The target is a bacterial 2-phospho-L-lactate guanylyltransferase.

Target sequence: MQATSFTYDPGTRSGSVLLDDGTPVDFDAPAFDAGGLRLLRPGQRVRIETEGEGASLRITLVTLQTL

Starting antibody Fv, numbered sequentially along each chain: VH: EVQLVESGGGLVQPGRSLTLSCGASGFDFYDNIMHWVRQAPGKGLEWVSGILSFAGLTGYADSVKGRFIISRDNAKNSLYLHMRSLTAEDTALYYCAKTRGGFSIRRLPIAYWGQGTLVTVSS VL: QSVLTQPPSVSAAPGQKVAISCSGSTSIIASNGVSWYQQFPGTAPKLLLYDNSKRPSGIPDRFSGSKSGTSATLGITGLQTGDEAVYFCSTWDGSVTTRLFGGGTKLTVL

Folding the sequences together gives this model.
Amino acid sequence: MQATSFTYDPGTRSGSVLLDDGTPVDFDAPAFDAGGLRLLRPGQRVRIETEGEGASLRITLVTLQTL
Amino acid sequence: EVQLVESGGGLVQPGRSLTLSCGASGFDFYDNIMHWVRQAPGKGLEWVSGILSFAGLTGYADSVKGRFIISRDNAKNSLYLHMRSLTAEDTALYYCAKTRGGFSIRRLPIAYWGQGTLVTVSS
Amino acid sequence: QSVLTQPPSVSAAPGQKVAISCSGSTSIIASNGVSWYQQFPGTAPKLLLYDNSKRPSGIPDRFSGSKSGTSATLGITGLQTGDEAVYFCSTWDGSVTTRLFGGGTKLTVL
Repeated sequence: MQATSFTYDPGTRSGSVLLDDGTPVDFDAPAFDAGGLRLLRPGQRVRIETEGEGASLRITLVTLQTL
Repeated sequence: EVQLVESGGGLVQPGRSLTLSCGASGFDFYDNIMHWVRQAPGKGLEWVSGILSFAGLTGYADSVKGRFIISRDNAKNSLYLHMRSLTAEDTALYYCAKTRGGFSIRRLPIAYWGQGTLVTVSS
Repeated sequence: QSVLTQPPSVSAAPGQKVAISCSGSTSIIASNGVSWYQQFPGTAPKLLLYDNSKRPSGIPDRFSGSKSGTSATLGITGLQTGDEAVYFCSTWDGSVTTRLFGGGTKLTVL
């Protein structure tokens, strides 16, 4: 699933992404660490892995969009 | 220091067009959510439109969809509102506004406002 | 019309306290942070509270906020005549580029 990085706090290694409709979804440090990134900047295209649907949607991994 | 200065308001006839401008300084314009909010004389605040440049996102109130276009020029740190097919219901003071900076979406309220530019739509 | 409902007016004497309510749907109020704005006649709105209860620098602690279910509340204690203004609640729904405002509450200090 693709999204755009919106916020990232390097102190907590957590942040949020935007779905293509502008809906924000938070991610925590475990989800960020699972993606192997050192940091995120606003506007970077990301690949996310998720569990659940709708209001219970949860990000389990966030990483940069690659080939 | 954040500064927002609106211009382009005035008296226009119904059915005409008008473009509002907002000059911005003191922050990274591209990275911030920008808004237009209006207030009819003696009435409450009405959100009109919002834009987030790096995500290619725009939003509009139902009352202005199809008639108003929000745009920006990041090189000039300028926000625009292109208004078409104006009616008396569009008469208001139009504010340029910016969200607070931060790391959490719940902590990004509109926090900075210009002084507004008055649009009067009358025959 | 506004999705956020506020009483049109409230009043109290100097030194007293008031509460101003802001009611919305479960998805809007329960899921998202509520902000509050103070507006004096002829001036732009000023951010008073955000994320339900957080005060920006320079806002005295006699302004407080809370949220419960589908309702948010602005509390003002130690009322002063200088608090006479219109107070708006605000939140967002769906996209980060949208905002919603309540209809506003005029506070009169008598």

Nothing here is measured; every structure and every effect on binding is a computed prediction.

The first mutant is heavy-chain Phe54→Ile + Ser104→Arg + Ile105→Val. In the starting design, the initial reference, Phe54 rests against target Thr4, Phe6, Pro42 and Gly43, Ile105 touches target Phe6 and Pro24, and Ser104 has no stable partner. The binder with these mutations is predicted to underperform the reference by a wide margin. It cannot be placed reliably on the target, possibly because isoleucine at 54 cannot cover the surface that a flat ring does.

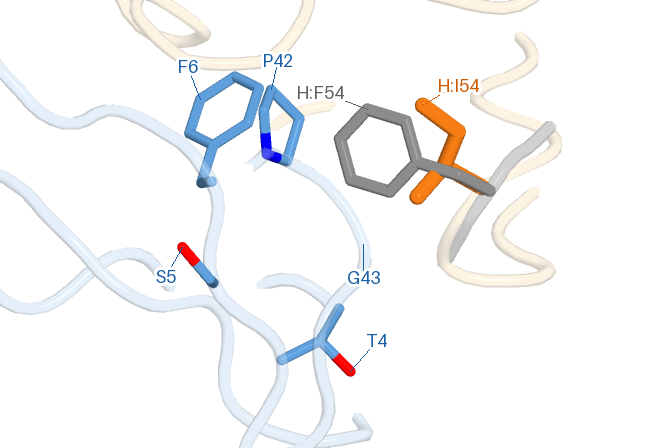
Heavy-chain Phe54→Ile overlaid on the reference pose, with the old side chain gray, the new one orange, and target Thr4, Phe6, Pro42 and Gly43 blue. Here and below, any dashes link polar atoms that lie close in one sampled model; only those that persist from model to model count as bonds in the text.

Next is heavy-chain Asp31→Leu + Ser104→Arg + light-chain Trp92→Arg. Of the old residues, only Trp92 holds a contact, with target Pro24. Swap these in and the binder ends up stronger in the prediction, making this mutant the reference. Leu31 now meets target Pro42, Arg92 keeps the contact with target Pro24, and Arg104 has no lasting partner. Heavy-chain Phe103 gains packing against target Thr7, heavy-chain Ile105 trades target Phe6 for Ser16 and Val25, and heavy-chain Phe54 loses target Thr4. Leucine plausibly suits the nonpolar proline ring better than aspartate does, though no single mutation can take the credit.

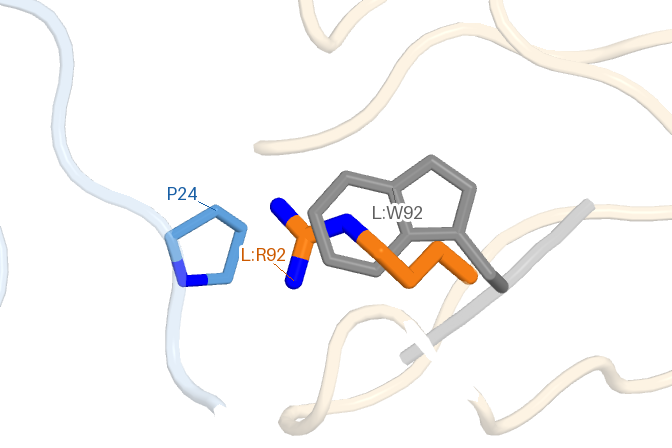
Light-chain Trp92→Arg beside target Pro24.

Heavy-chain Ile33→Thr + Phe54→Val changes two residues that touch target Phe6, with Phe54 also covering target Pro42 and Gly43. Taken as a whole, the variant is expected to bind far less tightly than the reference. No dependable binding mode emerges. Both side chains shrink and one turns polar, which probably leaves the target's ring poorly covered.

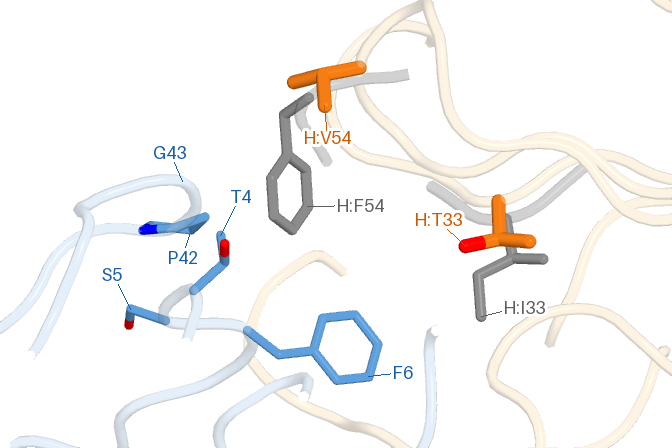
Heavy-chain Ile33→Thr + Phe54→Val on the reference pose, near target Phe6, Pro42 and Gly43.

In heavy-chain Phe54→Ile + Ile105→Val + light-chain Thr98→Tyr, the ring over target Phe6, Pro42 and Gly43 is replaced along with Ile105, which lies along target Ser16, Pro24, Val25 and Asp26. Thr98 has no regular contact. Binding is computed for the combination, which hurts it badly. The complex is too uncertain to assign contacts, but loss of the aromatic ring is again a suspect.

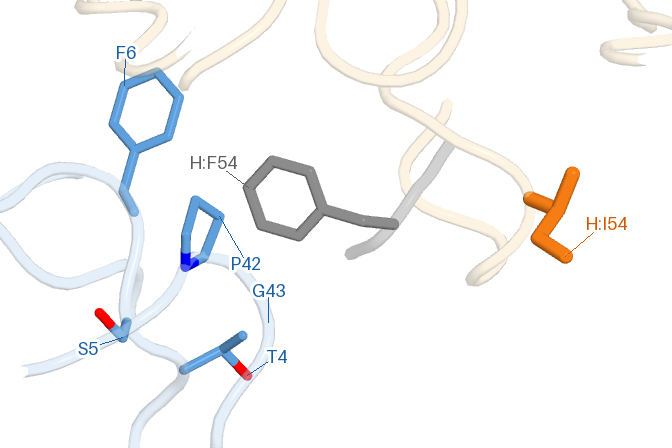
Heavy-chain Phe54→Ile on the reference pose, facing target Thr4, Phe6, Pro42 and Gly43.

Heavy-chain Ile33→Val + Ile105→Val + light-chain Arg99→Phe alters one isoleucine at target Phe6, another at target Ser16 and Pro24 to Asp26, and an arginine with no stable contact. As a variant of the reference, it is a much weaker predicted binder. Its placement is unresolved, so thinner packing cannot be told apart from an indirect effect of the light-chain mutation.

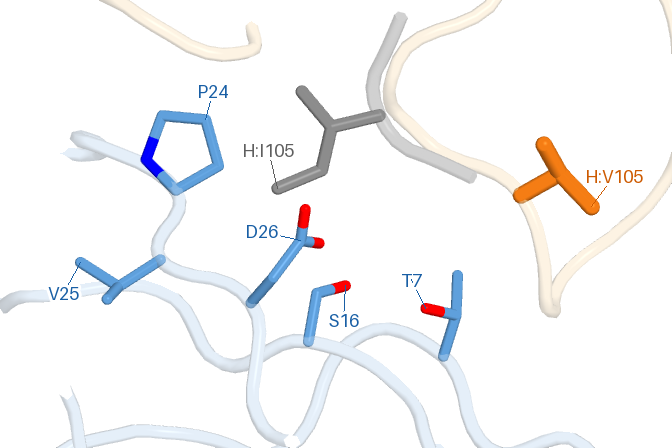
Heavy-chain Ile105→Val on the reference pose, beside target Ser16, Pro24, Val25 and Asp26.

Heavy-chain Thr99→Glu + Ile105→Val + light-chain Asp93→Ala pairs the same change beside target Ser16 and Pro24 to Asp26 with two at residues that do not engage the target. The binder with this set falls far short of the reference in the prediction. No trustworthy pose is found. A new charge at the base of heavy-chain CDR3 might disturb that loop, but the contacts cannot show this.

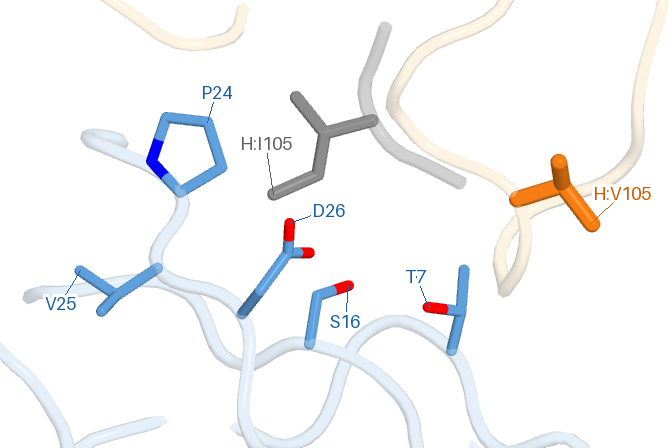
Heavy-chain Ile105→Val superimposed on the reference, with target Thr7, Ser16 and Pro24 to Asp26.

Heavy-chain Ile33→Val + Ile105→Val takes one carbon each from the side chain at target Phe6 and the one along target Ser16 and Pro24 to Asp26. Swap in the two valines and the modelled binder ends up much weaker. It has no well-defined position on the target. The pair is thus damaging even without light-chain Arg99→Phe, suggesting a close fit at one or both sites in this reference.

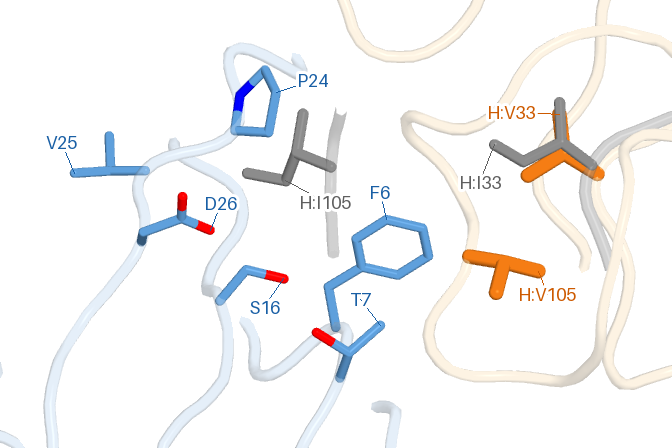
Heavy-chain Ile33→Val + Ile105→Val on the reference pose, with target Phe6, Ser16 and Pro24 to Asp26.

Heavy-chain Ile33→Val + Phe54→Ile + Ile105→Val changes those same two contact residues and the ring that meets target Phe6, Pro42 and Gly43. Taken together, the mutations are predicted to give far looser binding than the reference. The new contacts are uncertain, and removing more bulk around target Phe6 presumably does nothing to compensate for the valines.

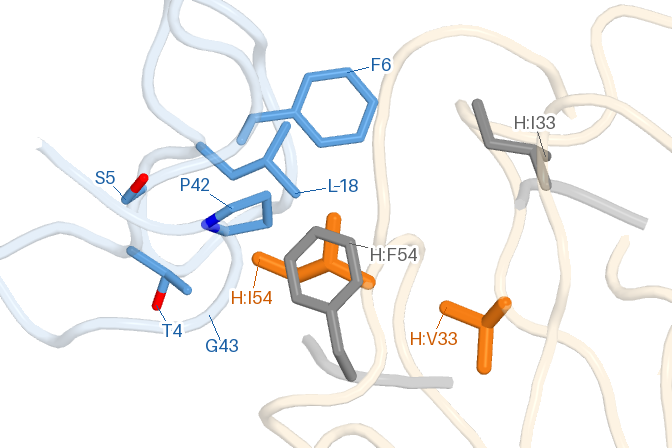
Heavy-chain Ile33→Val + Phe54→Ile near target Phe6, Leu18, Pro42 and Gly43.

In heavy-chain Ile33→Val + Leu57→Met, the old residues touch target Phe6 and Gly22, respectively. Binding is modelled for this pair, which sharply reduces it. No reliable complex results. Val33 recurs among the weak mutants, hinting that target Phe6 needs the full isoleucine against it, although that mutation is not tested alone.

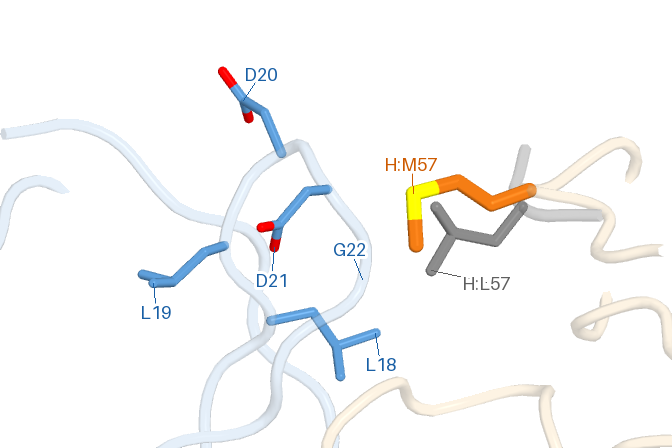
Heavy-chain Leu57→Met on the reference pose, beside target Leu18 to Gly22.

Heavy-chain Ile33→Met + Leu108→Ser replaces two side chains that lean on target Phe6. As a variant of the reference, it is expected to be a far weaker binder. Its pose is undetermined. A flexible methionine and a small polar serine probably make a poorer wall around the ring than two branched hydrophobic residues.

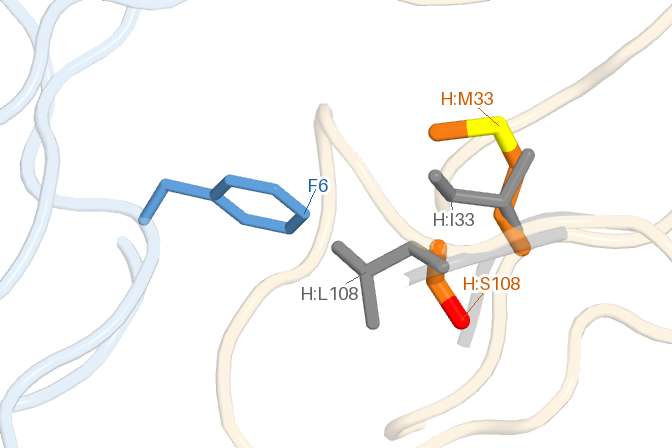
Heavy-chain Ile33→Met + Leu108→Ser on the reference pose, around target Phe6.

Heavy-chain Leu57→Ile + Ile105→Val involves the leucine at target Gly22 and the isoleucine at target Ser16 and Pro24 to Asp26. The binder with both is predicted to underperform the reference severely. It finds no convincing position. Branching closer to the backbone at 57 may fit poorly against the target, though the shorter side chain at 105 could contribute in this background.

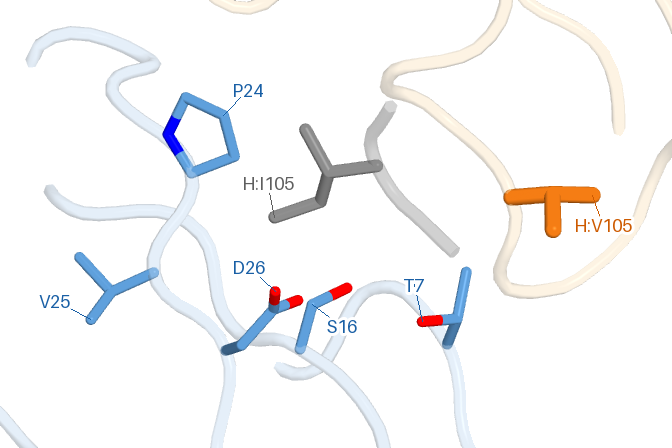
Heavy-chain Ile105→Val overlaid on the reference, near target Ser16, Pro24, Val25 and Asp26.

In heavy-chain Leu57→Met + Thr99→Glu + light-chain Thr98→Tyr, the leucine touches target Gly22 and neither threonine has a consistent contact. Swap in all three and the binder ends up with much lower predicted affinity. There is no dependable structure to explain why. Both threonine mutations also occur in earlier weak mutants, so they may upset the loops that present the contact residues.

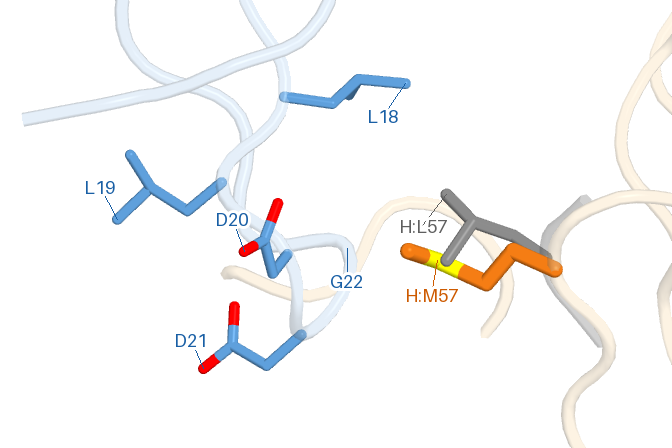
Heavy-chain Leu57→Met superimposed on the reference, with target Leu18, Asp21 and Gly22.

Next comes heavy-chain Phe103→Arg + Leu108→Phe + light-chain Val96→Ser. Phe103 lies along target Thr7, Tyr8 and Asp9, with a backbone hydrogen bond to that threonine, and Leu108 touches target Phe6. Val96 contacts target Phe6, Leu18 and Pro24 and pairs its backbone with that of target Gly22. As a whole, the variant is expected to bind far less tightly than the reference. Its binding mode is unclear, plausibly because three hydrophobic contacts change in charge, size or polarity at once.

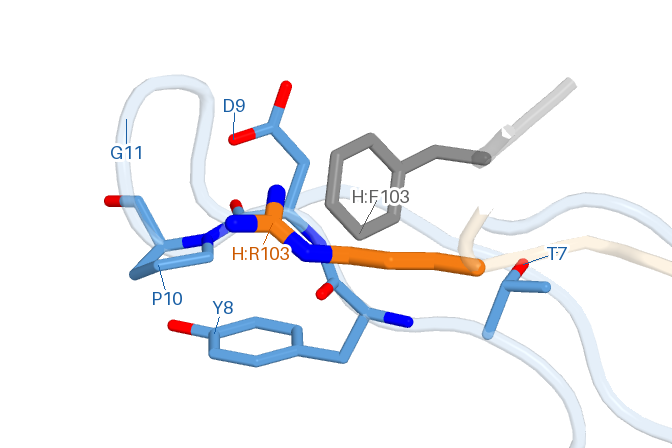
Heavy-chain Phe103→Arg on the reference pose, along target Thr7 to Gly11.

Heavy-chain Leu57→Met + light-chain Asp93→Ala changes the leucine at target Gly22 and an aspartate with no steady partner. Binding is computed for the pair, which helps it, and this mutant becomes the reference. Met57 reaches target Leu18 as well as Gly22, while Ala93 makes no lasting contact. Heavy-chain Arg104 gains a hydrogen bond to the backbone of target Phe27. Heavy-chain Ile105 exchanges target Val25 for Phe6 and bonds through its backbone to target Asp26. Methionine's reach may help, as may removing a negative charge from a binder facing an acidic site. The earlier losses with Met57 probably owe more to its companion mutations.

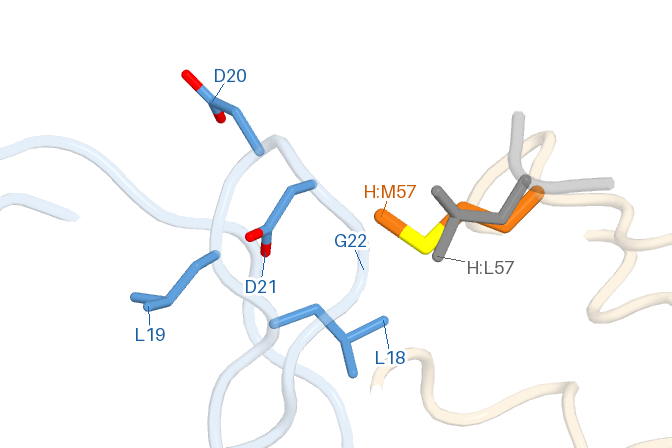
Heavy-chain Leu57→Met beside target Leu18 to Gly22.

In heavy-chain Leu52→Trp + Phe54→Val, both old residues touch target Phe6, and Phe54 also meets target Pro42 and Gly43. As a variant of the new reference, this is a far weaker predicted binder. Trp52 spreads over target Thr4, Phe6, Leu18, Pro42 and Gly43, while Val54 keeps only target Pro42. Heavy-chain Arg104 loses its bond to target Phe27, and heavy-chain Ile105 lets go of target Asp26. A large ring at 52 apparently cannot stand in for the one at 54, and may shift the binder away from its hydrogen bonds.

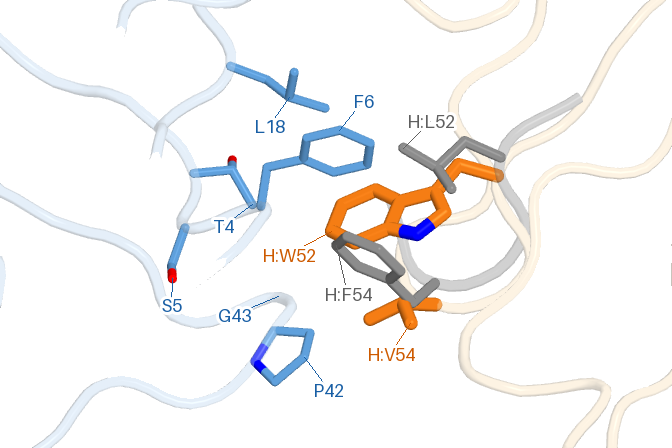
Heavy-chain Leu52→Trp + Phe54→Val with target Thr4, Phe6, Leu18, Pro42 and Gly43.

Heavy-chain Thr58→Ile + Gly101→Asp + Ile105→Val includes one contact residue, Ile105, which touches target Phe6, Ser16, Pro24 and Asp26 and bonds to the last through its backbone. The binder with these mutations is predicted to outbind the reference, and replaces it. Val105 keeps that bond and lies against target Pro24, Val25 and Asp26. Ile58 and Asp101 have no stable contacts, but heavy-chain Arg104 gains a salt bridge to target Asp28. The mutations may reposition heavy-chain CDR3 in the arginine's favor. Given the earlier weak mutants carrying Val105, its effect seems to depend on the surrounding sequence.

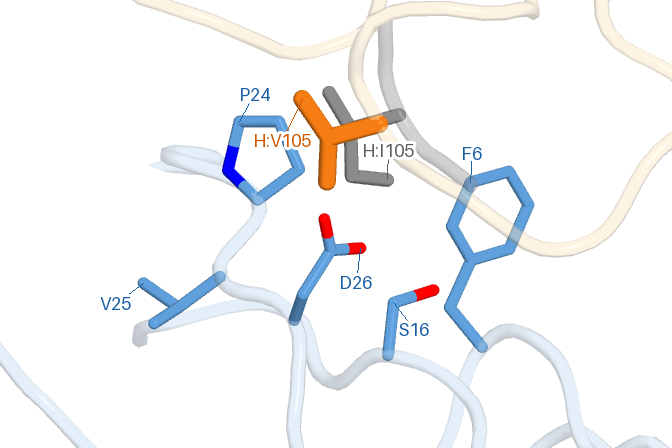
Heavy-chain Ile105→Val with target Phe6, Ser16, Pro24, Val25 and Asp26.

Heavy-chain Leu52→Ser + Phe54→Ile + Arg104→Phe replaces two neighbors of target Phe6 and the arginine, which now forms salt bridges with target Asp26 and Asp28 and bonds to the backbone of target Phe27. Swap these in and the binder ends up far weaker in the prediction. No credible pose remains. Phenylalanine cannot supply the arginine's polar interactions, and the other two mutations probably open up the hydrophobic cluster.

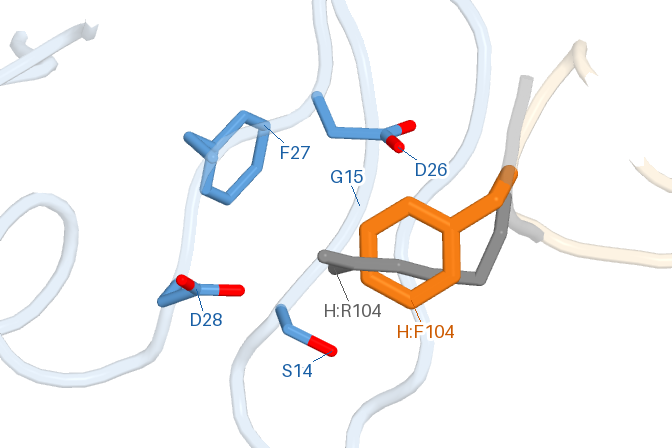
Heavy-chain Arg104→Phe on the reference pose, near target Asp26, Phe27 and Asp28.

In heavy-chain Met57→Leu + Arg104→Gln + Val105→Arg, the methionine starts against target Leu18 and Gly22, the arginine at target Asp26 to Asp28, and the valine along target Pro24 to Asp26. Taken together, the mutations are expected to leave binding much looser than in the reference. Leu57 keeps only target Gly22, Gln104 has no regular partner, and heavy-chain Ile33 loses target Phe6. Arg105 touches target Pro24 and forms a salt bridge with target Asp26, but the backbone hydrogen bond is gone. Moving the charge along by one residue seems not to reproduce the network made from 104.

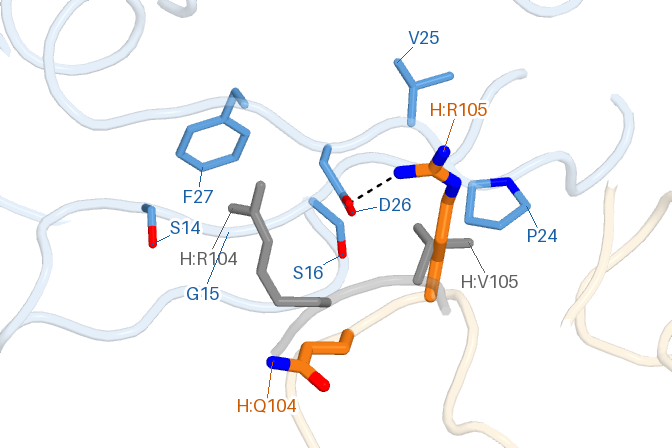
Heavy-chain Arg104→Gln + Val105→Arg with target Ser16 and Pro24 to Phe27.

The best design carries heavy-chain Asp31→Leu + Leu57→Met + Thr58→Ile + Gly101→Asp + Ser104→Arg + Ile105→Val and light-chain Trp92→Arg + Asp93→Ala. It is predicted to bind far better than the starting design, with a confidently modelled interface.

Final sequence: VH: EVQLVESGGGLVQPGRSLTLSCGASGFDFYLNIMHWVRQAPGKGLEWVSGILSFAGMIGYADSVKGRFIISRDNAKNSLYLHMRSLTAEDTALYYCAKTRDGFRVRRLPIAYWGQGTLVTVSS VL: QSVLTQPPSVSAAPGQKVAISCSGSTSIIASNGVSWYQQFPGTAPKLLLYDNSKRPSGIPDRFSGSKSGTSATLGITGLQTGDEAVYFCSTRAGSVTTRLFGGGTKLTVL

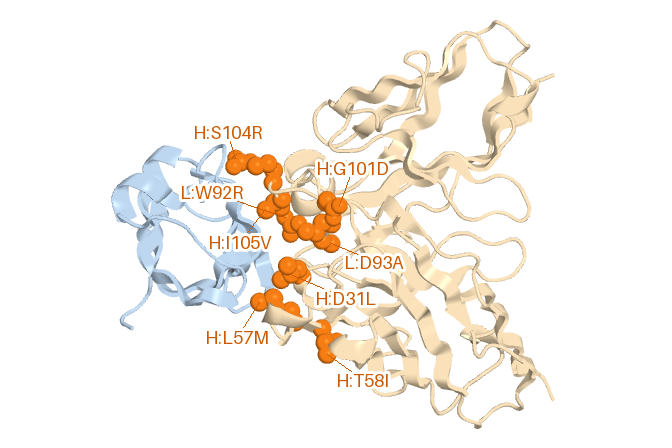
The whole final complex, with the target pale blue, the binder pale orange and side chains that differ from the start as orange spheres.

The predictions favor a close hydrophobic enclosure of target Phe6, built from heavy-chain Ile33, Leu52, Phe54 and Leu108 and light-chain Val96. Nonpolar side chains extend it, with heavy-chain Leu31 at target Pro42 and heavy-chain Met57 at target Leu18 and Gly22. Heavy-chain Phe103 and light-chain Val96 add backbone hydrogen bonds to target Thr7 and Gly22, respectively. At the target's acidic Asp26 and Asp28, the favored arrangement is arginine at heavy-chain 104 followed by isoleucine or, in a suitable background, valine. Either tryptophan or arginine at light-chain 92 can cover target Pro24.

The predictions disfavor combinations that replace heavy-chain Ile33, exchange heavy-chain Phe54 for an aliphatic residue, put small polar residues around target Phe6, or remove heavy-chain Arg104 once its salt bridges have formed. Heavy-chain Glu99 and light-chain Tyr98 also appear only in much weaker predicted binders. Since every mutant carries several mutations, these preferences are inferred from combinations.